# Mutating a minibinder against a MerR family regulator

The target was a MerR family transcriptional regulator from Actinomycetes.

Target sequence: MASVSALLTSYEREGLFANPVRRLSNGRRIYHEEDLEWLAICTKLRSSGMSLATTRHYIELARQGPGNEHERLELLRRHETHVEAQVQELRETLDVIRQKVRIYEDHLARGEADRLWNPSHPDAVEAGTHQEWHPPEGA

Starting binder: MSLSREKRLIREIMQALAAEASNMSLDSVVVEEDTSDPTTFVVYVRDDDTGELERLEIIVDKDR

All structures and binding effects described here were predicted by computation, not measured.

## The third strand and first helix

Grafting L56Y onto the starting binder left its predicted grip on the target essentially unchanged. On the binder's third strand, tyrosine rested against target V4 just as leucine had. Binder M14 gained contact with V4 while V45 and E54 lost it, so the larger ring seemed only to reshuffle the packing. The starting design remained the running best.

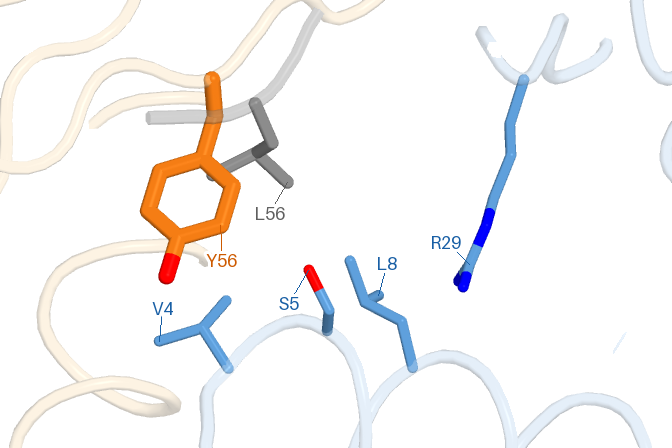
L56Y near target V4, S5, L8 and R29, with the old side chain in gray, the new one in orange and target residues in blue. The close-ups each come from a single predicted structure, whose polar contacts are dashed; the text goes by what most predictions agree on, which may be fewer bonds.

Basically, L17W pushed predicted binding downward. From the binder's first helix, L17 had nestled among target V4, L7, L8, Y11 and T43. With tryptophan there, the binder could not be placed reliably, perhaps because the bulky ring did not fit this mostly hydrophobic pocket. Leucine stayed.

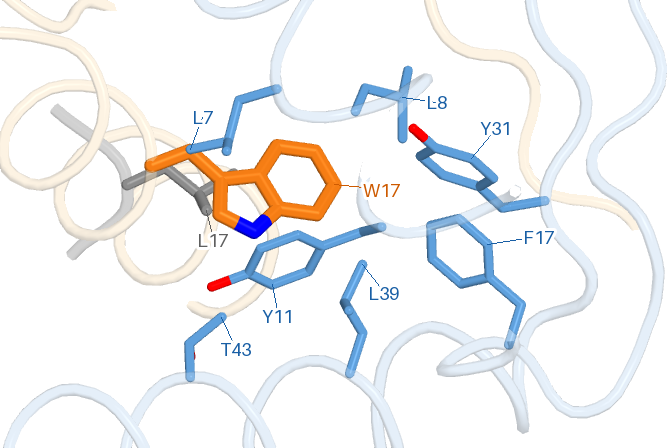
L17W with target L7, L8, Y11, F17, Y31, L39 and T43.

Once E12L+L56V+R64Q was introduced, the binder became a far weaker one in the prediction. Binder E12 had grazed target K44, L56 had covered V4, and R64 had leaned on H32 near the like-charged R22. The variant had no dependable modelled position, so the loss could not be traced to any one mutation. All three were dropped.

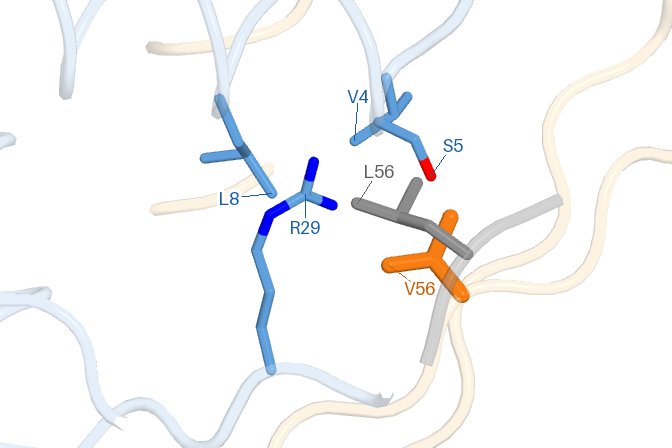
L56V beside target V4, S5, L8 and R29.

## The loops and the target's N-terminal end

The predicted outcome of S22G for engagement of the target was an improvement. Neither serine nor glycine at this binder loop position touched the target consistently. Elsewhere, binder L56 gained contact with target S5, and binder A21 lost target S3. Glycine's backbone freedom may have helped the loop settle, but the contacts offered no clear explanation. This variant became the running best.

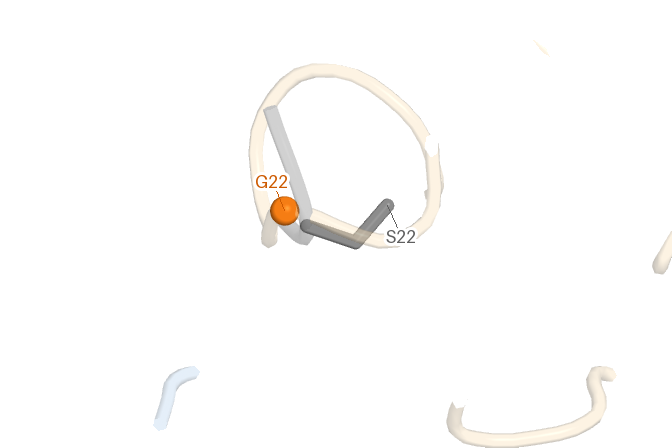
S22G, with no target residue close enough to be drawn.

Grafting E54V onto the running best loosened its predicted grip. On the third strand, binder E54 had lain against target S3 and V4, hydrogen bonding to S5 and to the backbone of V4 and S5. Valine touched only target M1, and binder V45 and L56 lost contacts nearby. Backbone NH groups at the start of a helix are natural partners for a carboxylate, and valine probably left them unsatisfied. E54 was kept.

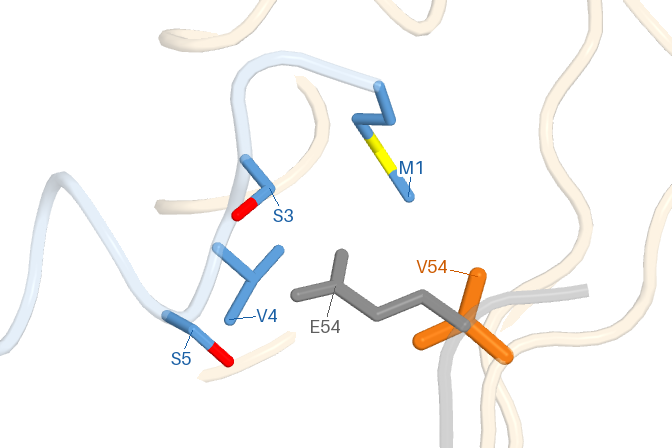
E54V next to target M1, S3, V4 and S5.

Basically, D49S pushed predicted binding nowhere. Aspartate and serine alike only brushed target M1 from a binder loop, suggesting that the charge there mattered little. The mutation was not kept.

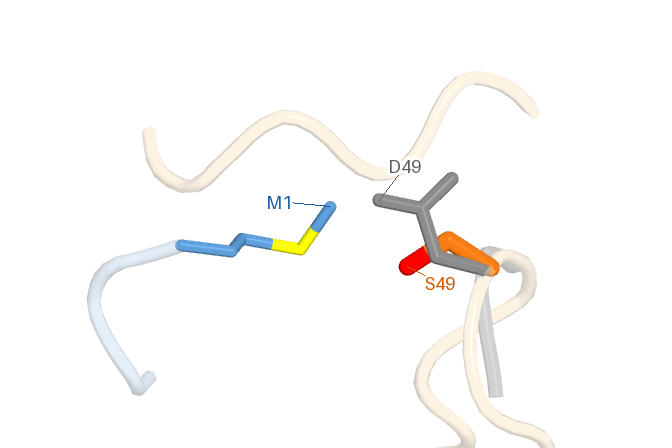
D49S near target M1.

Once R64Q was introduced, the binder was predicted to be neither tighter nor weaker. Its terminal arginine had no lasting target contact in the running best. Glutamine reached target H32, and binder L56 picked up V4, without evident benefit. R64Q was set aside, though it now looked an unlikely sole cause of the earlier triple mutant's loss.

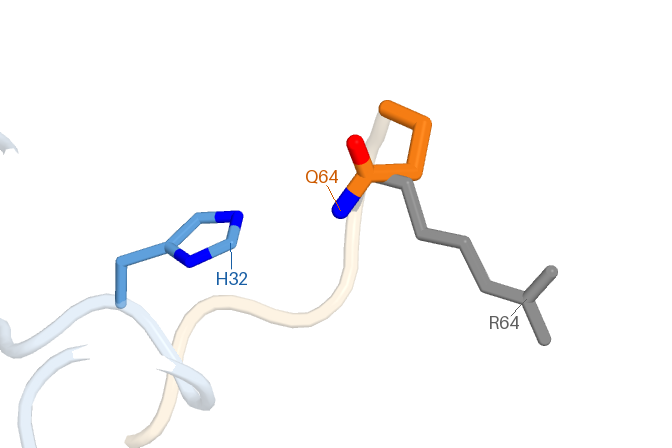
R64Q beside target H32.

## The helix face and its neighbors

The computed outcome of E6I+A16N+D61A for target engagement was an improvement. In the first helix, isoleucine replaced a glutamate that had sat near the like-charged target E33, and lightly touched E33 and L36. Binder N16 preserved alanine's contact with target T43 and added a hydrogen bond to it.

On the third strand, A61 kept the backbone pairing with target Y31 and E33 and gained contact with H32. Binder D63 also found a hydrogen bond to the backbone of E33, though it came near that residue's negative charge. Reduced repulsion at position 6 or the new bonds could have helped, but no mutation could be credited alone. All three entered the running best.

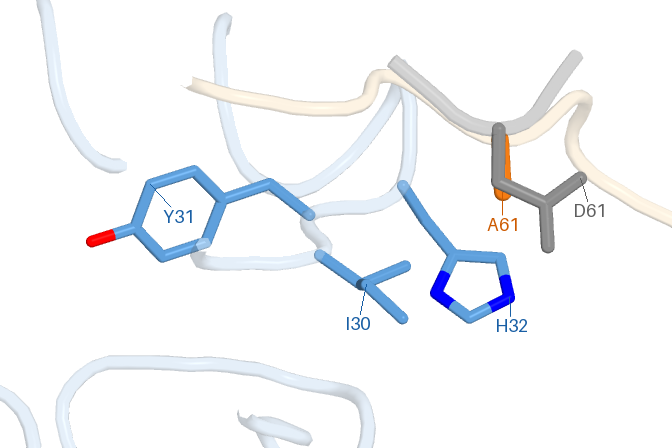
D61A alongside target I30, Y31 and H32.

Grafting L17E onto the running best greatly loosened its modelled grip. Glutamate still touched target L7, Y11 and T43, and even hydrogen bonded to Y11, but it lost V4 and L8. The binder shifted, and its E20 gave up both its contact with L7 and its own bond to Y11. Putting a charge into this greasy pocket probably cost far more than a hydrogen bond repaid. The mutation was discarded.

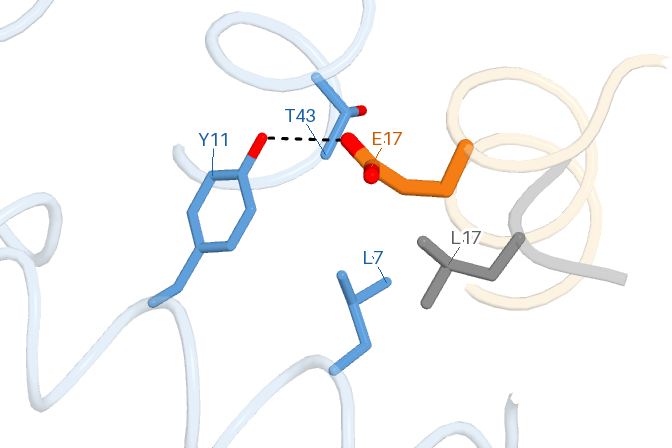
L17E with target L7, Y11 and T43, the old binder laid onto the new pose.

Basically, L17A pushed predicted binding downward. Alanine only skimmed target V4 and L7, leaving most of leucine's pocket unfilled. Taken with tryptophan and glutamate, this suggested that the site needed a nonpolar side chain of intermediate size. L17 again stayed.

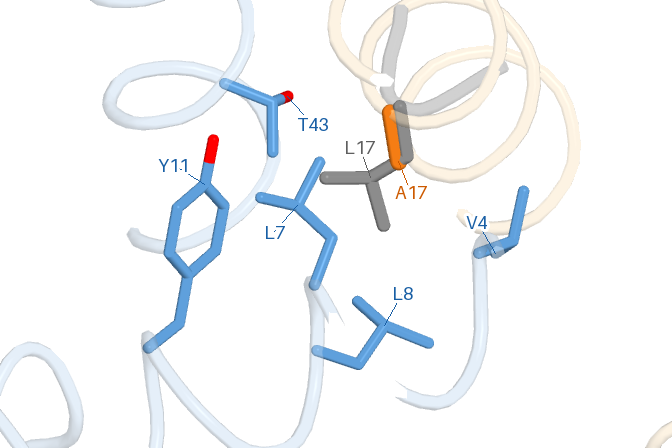
L17A among target V4, L7, L8, Y11 and T43.

Once I13L+A21L+E57K was introduced, the binder was expected to be far weaker. Binder I13 had spanned target L36, L39 and A40, whereas leucine reached only L39. Binder L21 extended alanine's contact with target A2 to S3, V4 and L7, while binder L56 lost V4. K57 turned a salt bridge with target R28 into a pairing of like charges and lost a backbone bond to R29. Poorer helix packing and repulsion were both plausible causes, and the running best stood.

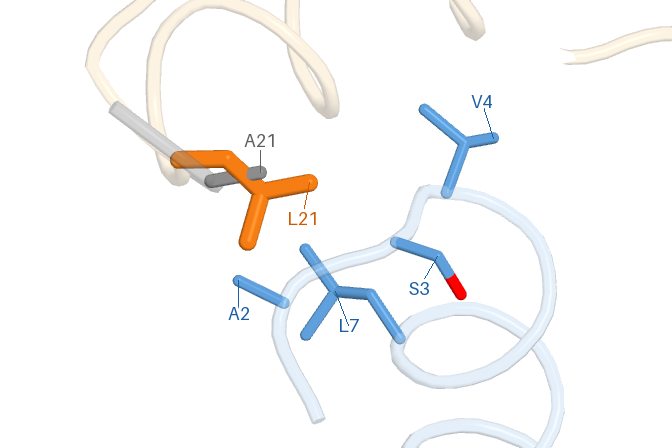
A21L against target A2, S3, V4 and L7.

## Charges around the rim

The predicted outcome of E57T for target engagement was no real change. On the binder's third strand, threonine still touched target R28 but gave up the salt bridge and the backbone bond to R29. Those interactions appeared dispensable, so their loss alone was unlikely to explain the previous variant. E57 remained.

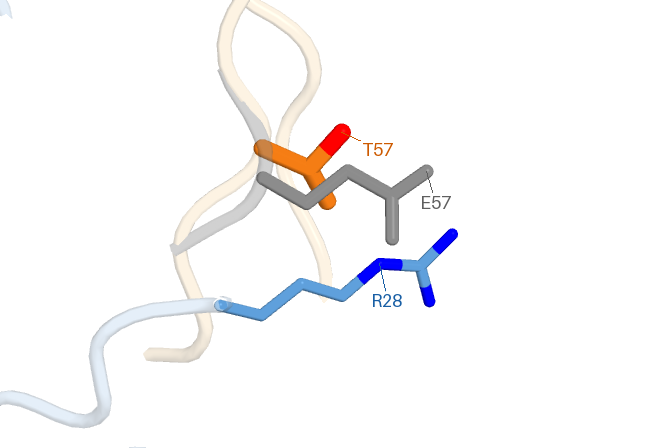
E57T beside target R28.

Grafting D63N onto the running best left its computed grip about the same. In the binder's tail, asparagine kept the hydrogen bonds to the backbone of target E33 and E34 while removing a negative charge next to them. Any repulsion there was apparently mild, and the mutation was not adopted.

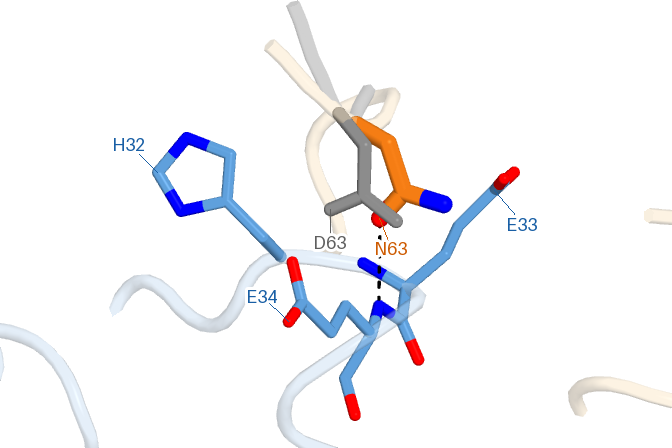
D63N near target H32, E33 and E34.

Basically, N16K+E54R+E57R drove predicted binding downward. Binder K16 touched target T43 and K44 but lacked asparagine's hydrogen bond. R54 abandoned the bonds to target V4 and S5 and touched only M1, while R57 faced target R28 with a like charge. Binder V45 and L56 also lost V4. The change at position 54 echoed E54V, although its share of the loss could not be separated. None was carried forward.

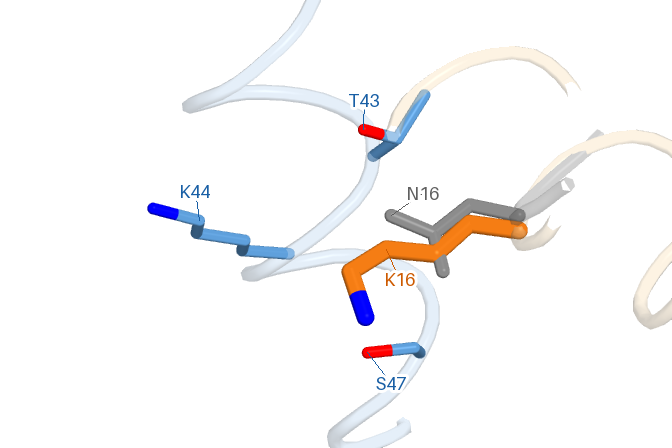
N16K with target T43, K44 and S47.

Once L56I was introduced, the binder was modelled as neither tighter nor weaker. Isoleucine kept the contact with target V4 and lost the one with S5. As with tyrosine, covering V4 with a sizeable hydrophobic group seemed sufficient. The running best kept leucine.

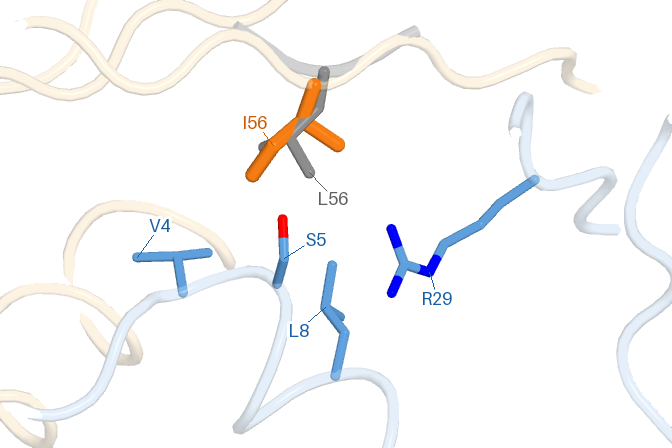
L56I near target V4, S5, L8 and R29.

The expected outcome of N16D for target engagement was little or no change. Aspartate retained the hydrogen bond to target T43 and added a salt bridge with K44. Charge pairs at an interface edge compete with water, which may explain why this one brought no gain. N16 stayed.

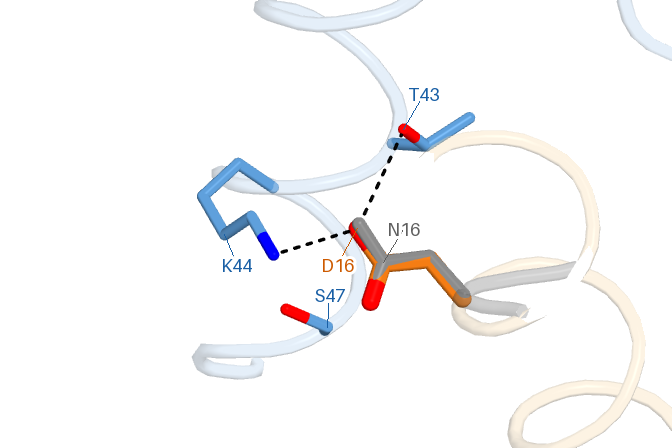
N16D beside target T43, K44 and S47.

## The sheet and the adjoining helix

Grafting P38Y onto the running best improved its predicted grip. Proline, in the binder's second strand, had made no consistent target contact, and tyrosine only grazed target I30. Binder R5 gained a salt bridge with target E33 and binder A61 met I30, while a few contacts lapsed, including binder I59's backbone bond to target R29. Replacing proline may have eased the strand's geometry, since the new direct contact seemed too light to explain the gain. This became the running best.

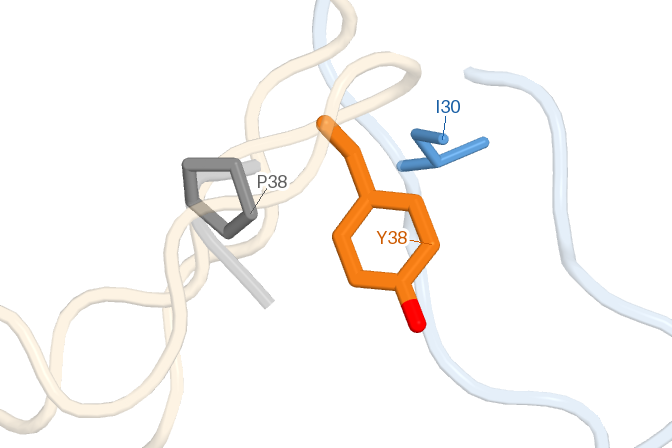
P38Y near target I30, with the old binder laid onto the new pose.

Basically, I10Y+A21M+I59P sent predicted binding downward. Binder Y10 added target Y31 to isoleucine's contact with L36, and M21 pressed more fully against target A2, S3 and L7. P59 kept target I30 and the backbone bond to Y31 but lost R28. Binder R5 lost its salt bridge with target E33, and N16 its bond to T43. Proline may have strained the third strand, or the larger side chains may have nudged the helix. The variant was dropped.

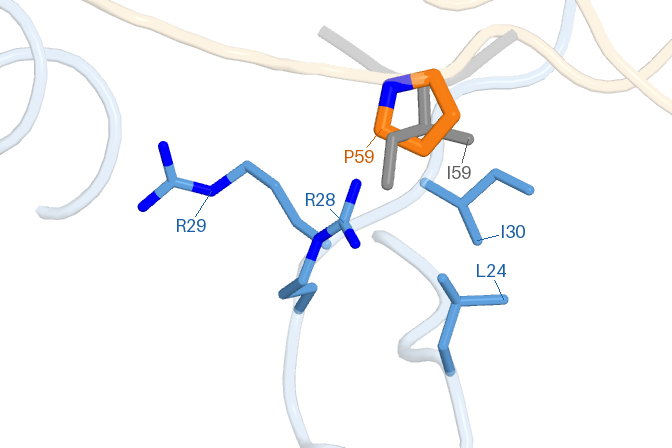
I59P beside target L24, R28, R29 and I30.

Once E12I was introduced, the binder was predicted to hold about as tightly as before. On the first helix, isoleucine traded a salt bridge with target K44 for glancing contact with A40, T43 and K44. As with N16D, pairing with that lysine seemed to count for little. E12 was retained.

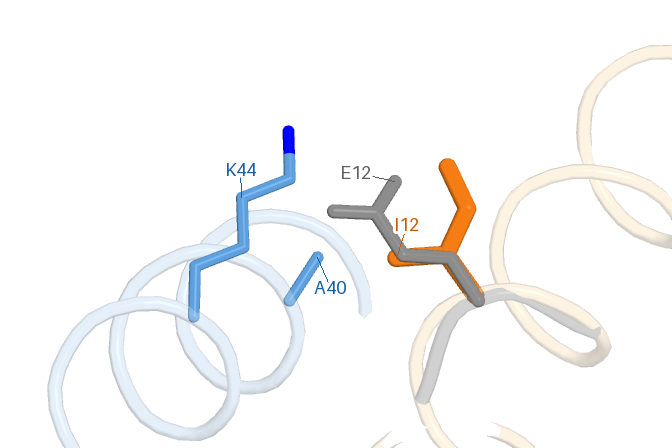
E12I near target A40 and K44.

## What this target wants from a binder

The best design overall carried E6I+A16N+S22G+P38Y+D61A. It was predicted to bind far better than the starting binder, with a confidently modelled interface.

Final binder: MSLSRIKRLIREIMQNLAAEAGNMSLDSVVVEEDTSDYTTFVVYVRDDDTGELERLEIIVAKDR

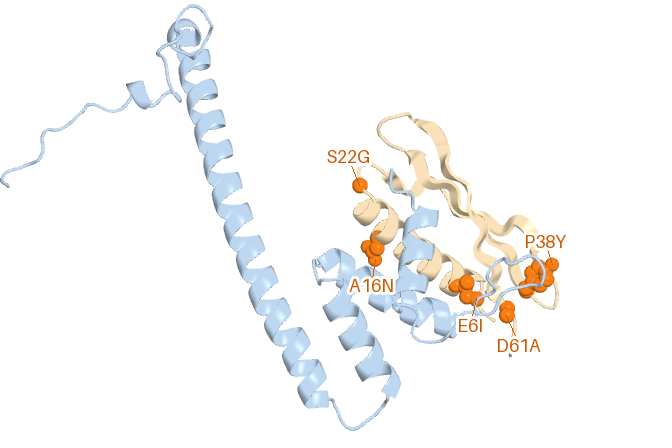
The final complex, with the target in pale blue, the binder in pale orange and side chains that differ from the start as orange spheres.

The predictions favored two anchors most clearly. Binder position 17 needed a medium-sized hydrophobic side chain, leucine, among target V4, L7, Y11 and T43. Position 54 did best with glutamate hydrogen bonding to target V4 and S5.

Around them, the favored model set binder L9, I10, I13 and V60 against target L36, with I13 also covering L39 and A40. Binder E20 bonded to target Y11 and R46, and I59 and A61 paired with the backbone of target Y31. Position 16 accepted asparagine or aspartate as a partner for target T43, and position 56 accepted leucine, isoleucine or tyrosine over target V4. G22 and Y38 helped despite little direct contact, while I6, N16 and A61 were supported only as a group. Salt bridges to target K44 and R28 appeared optional.

The predictions argued against a bulky, tiny or charged residue at binder position 17, and against giving up E54's hydrogen bonds. Positive charge facing target R28, larger residues at binder positions 10 and 21, leucine at 13 and proline at 59 also called for caution, though each appeared only within a losing combination.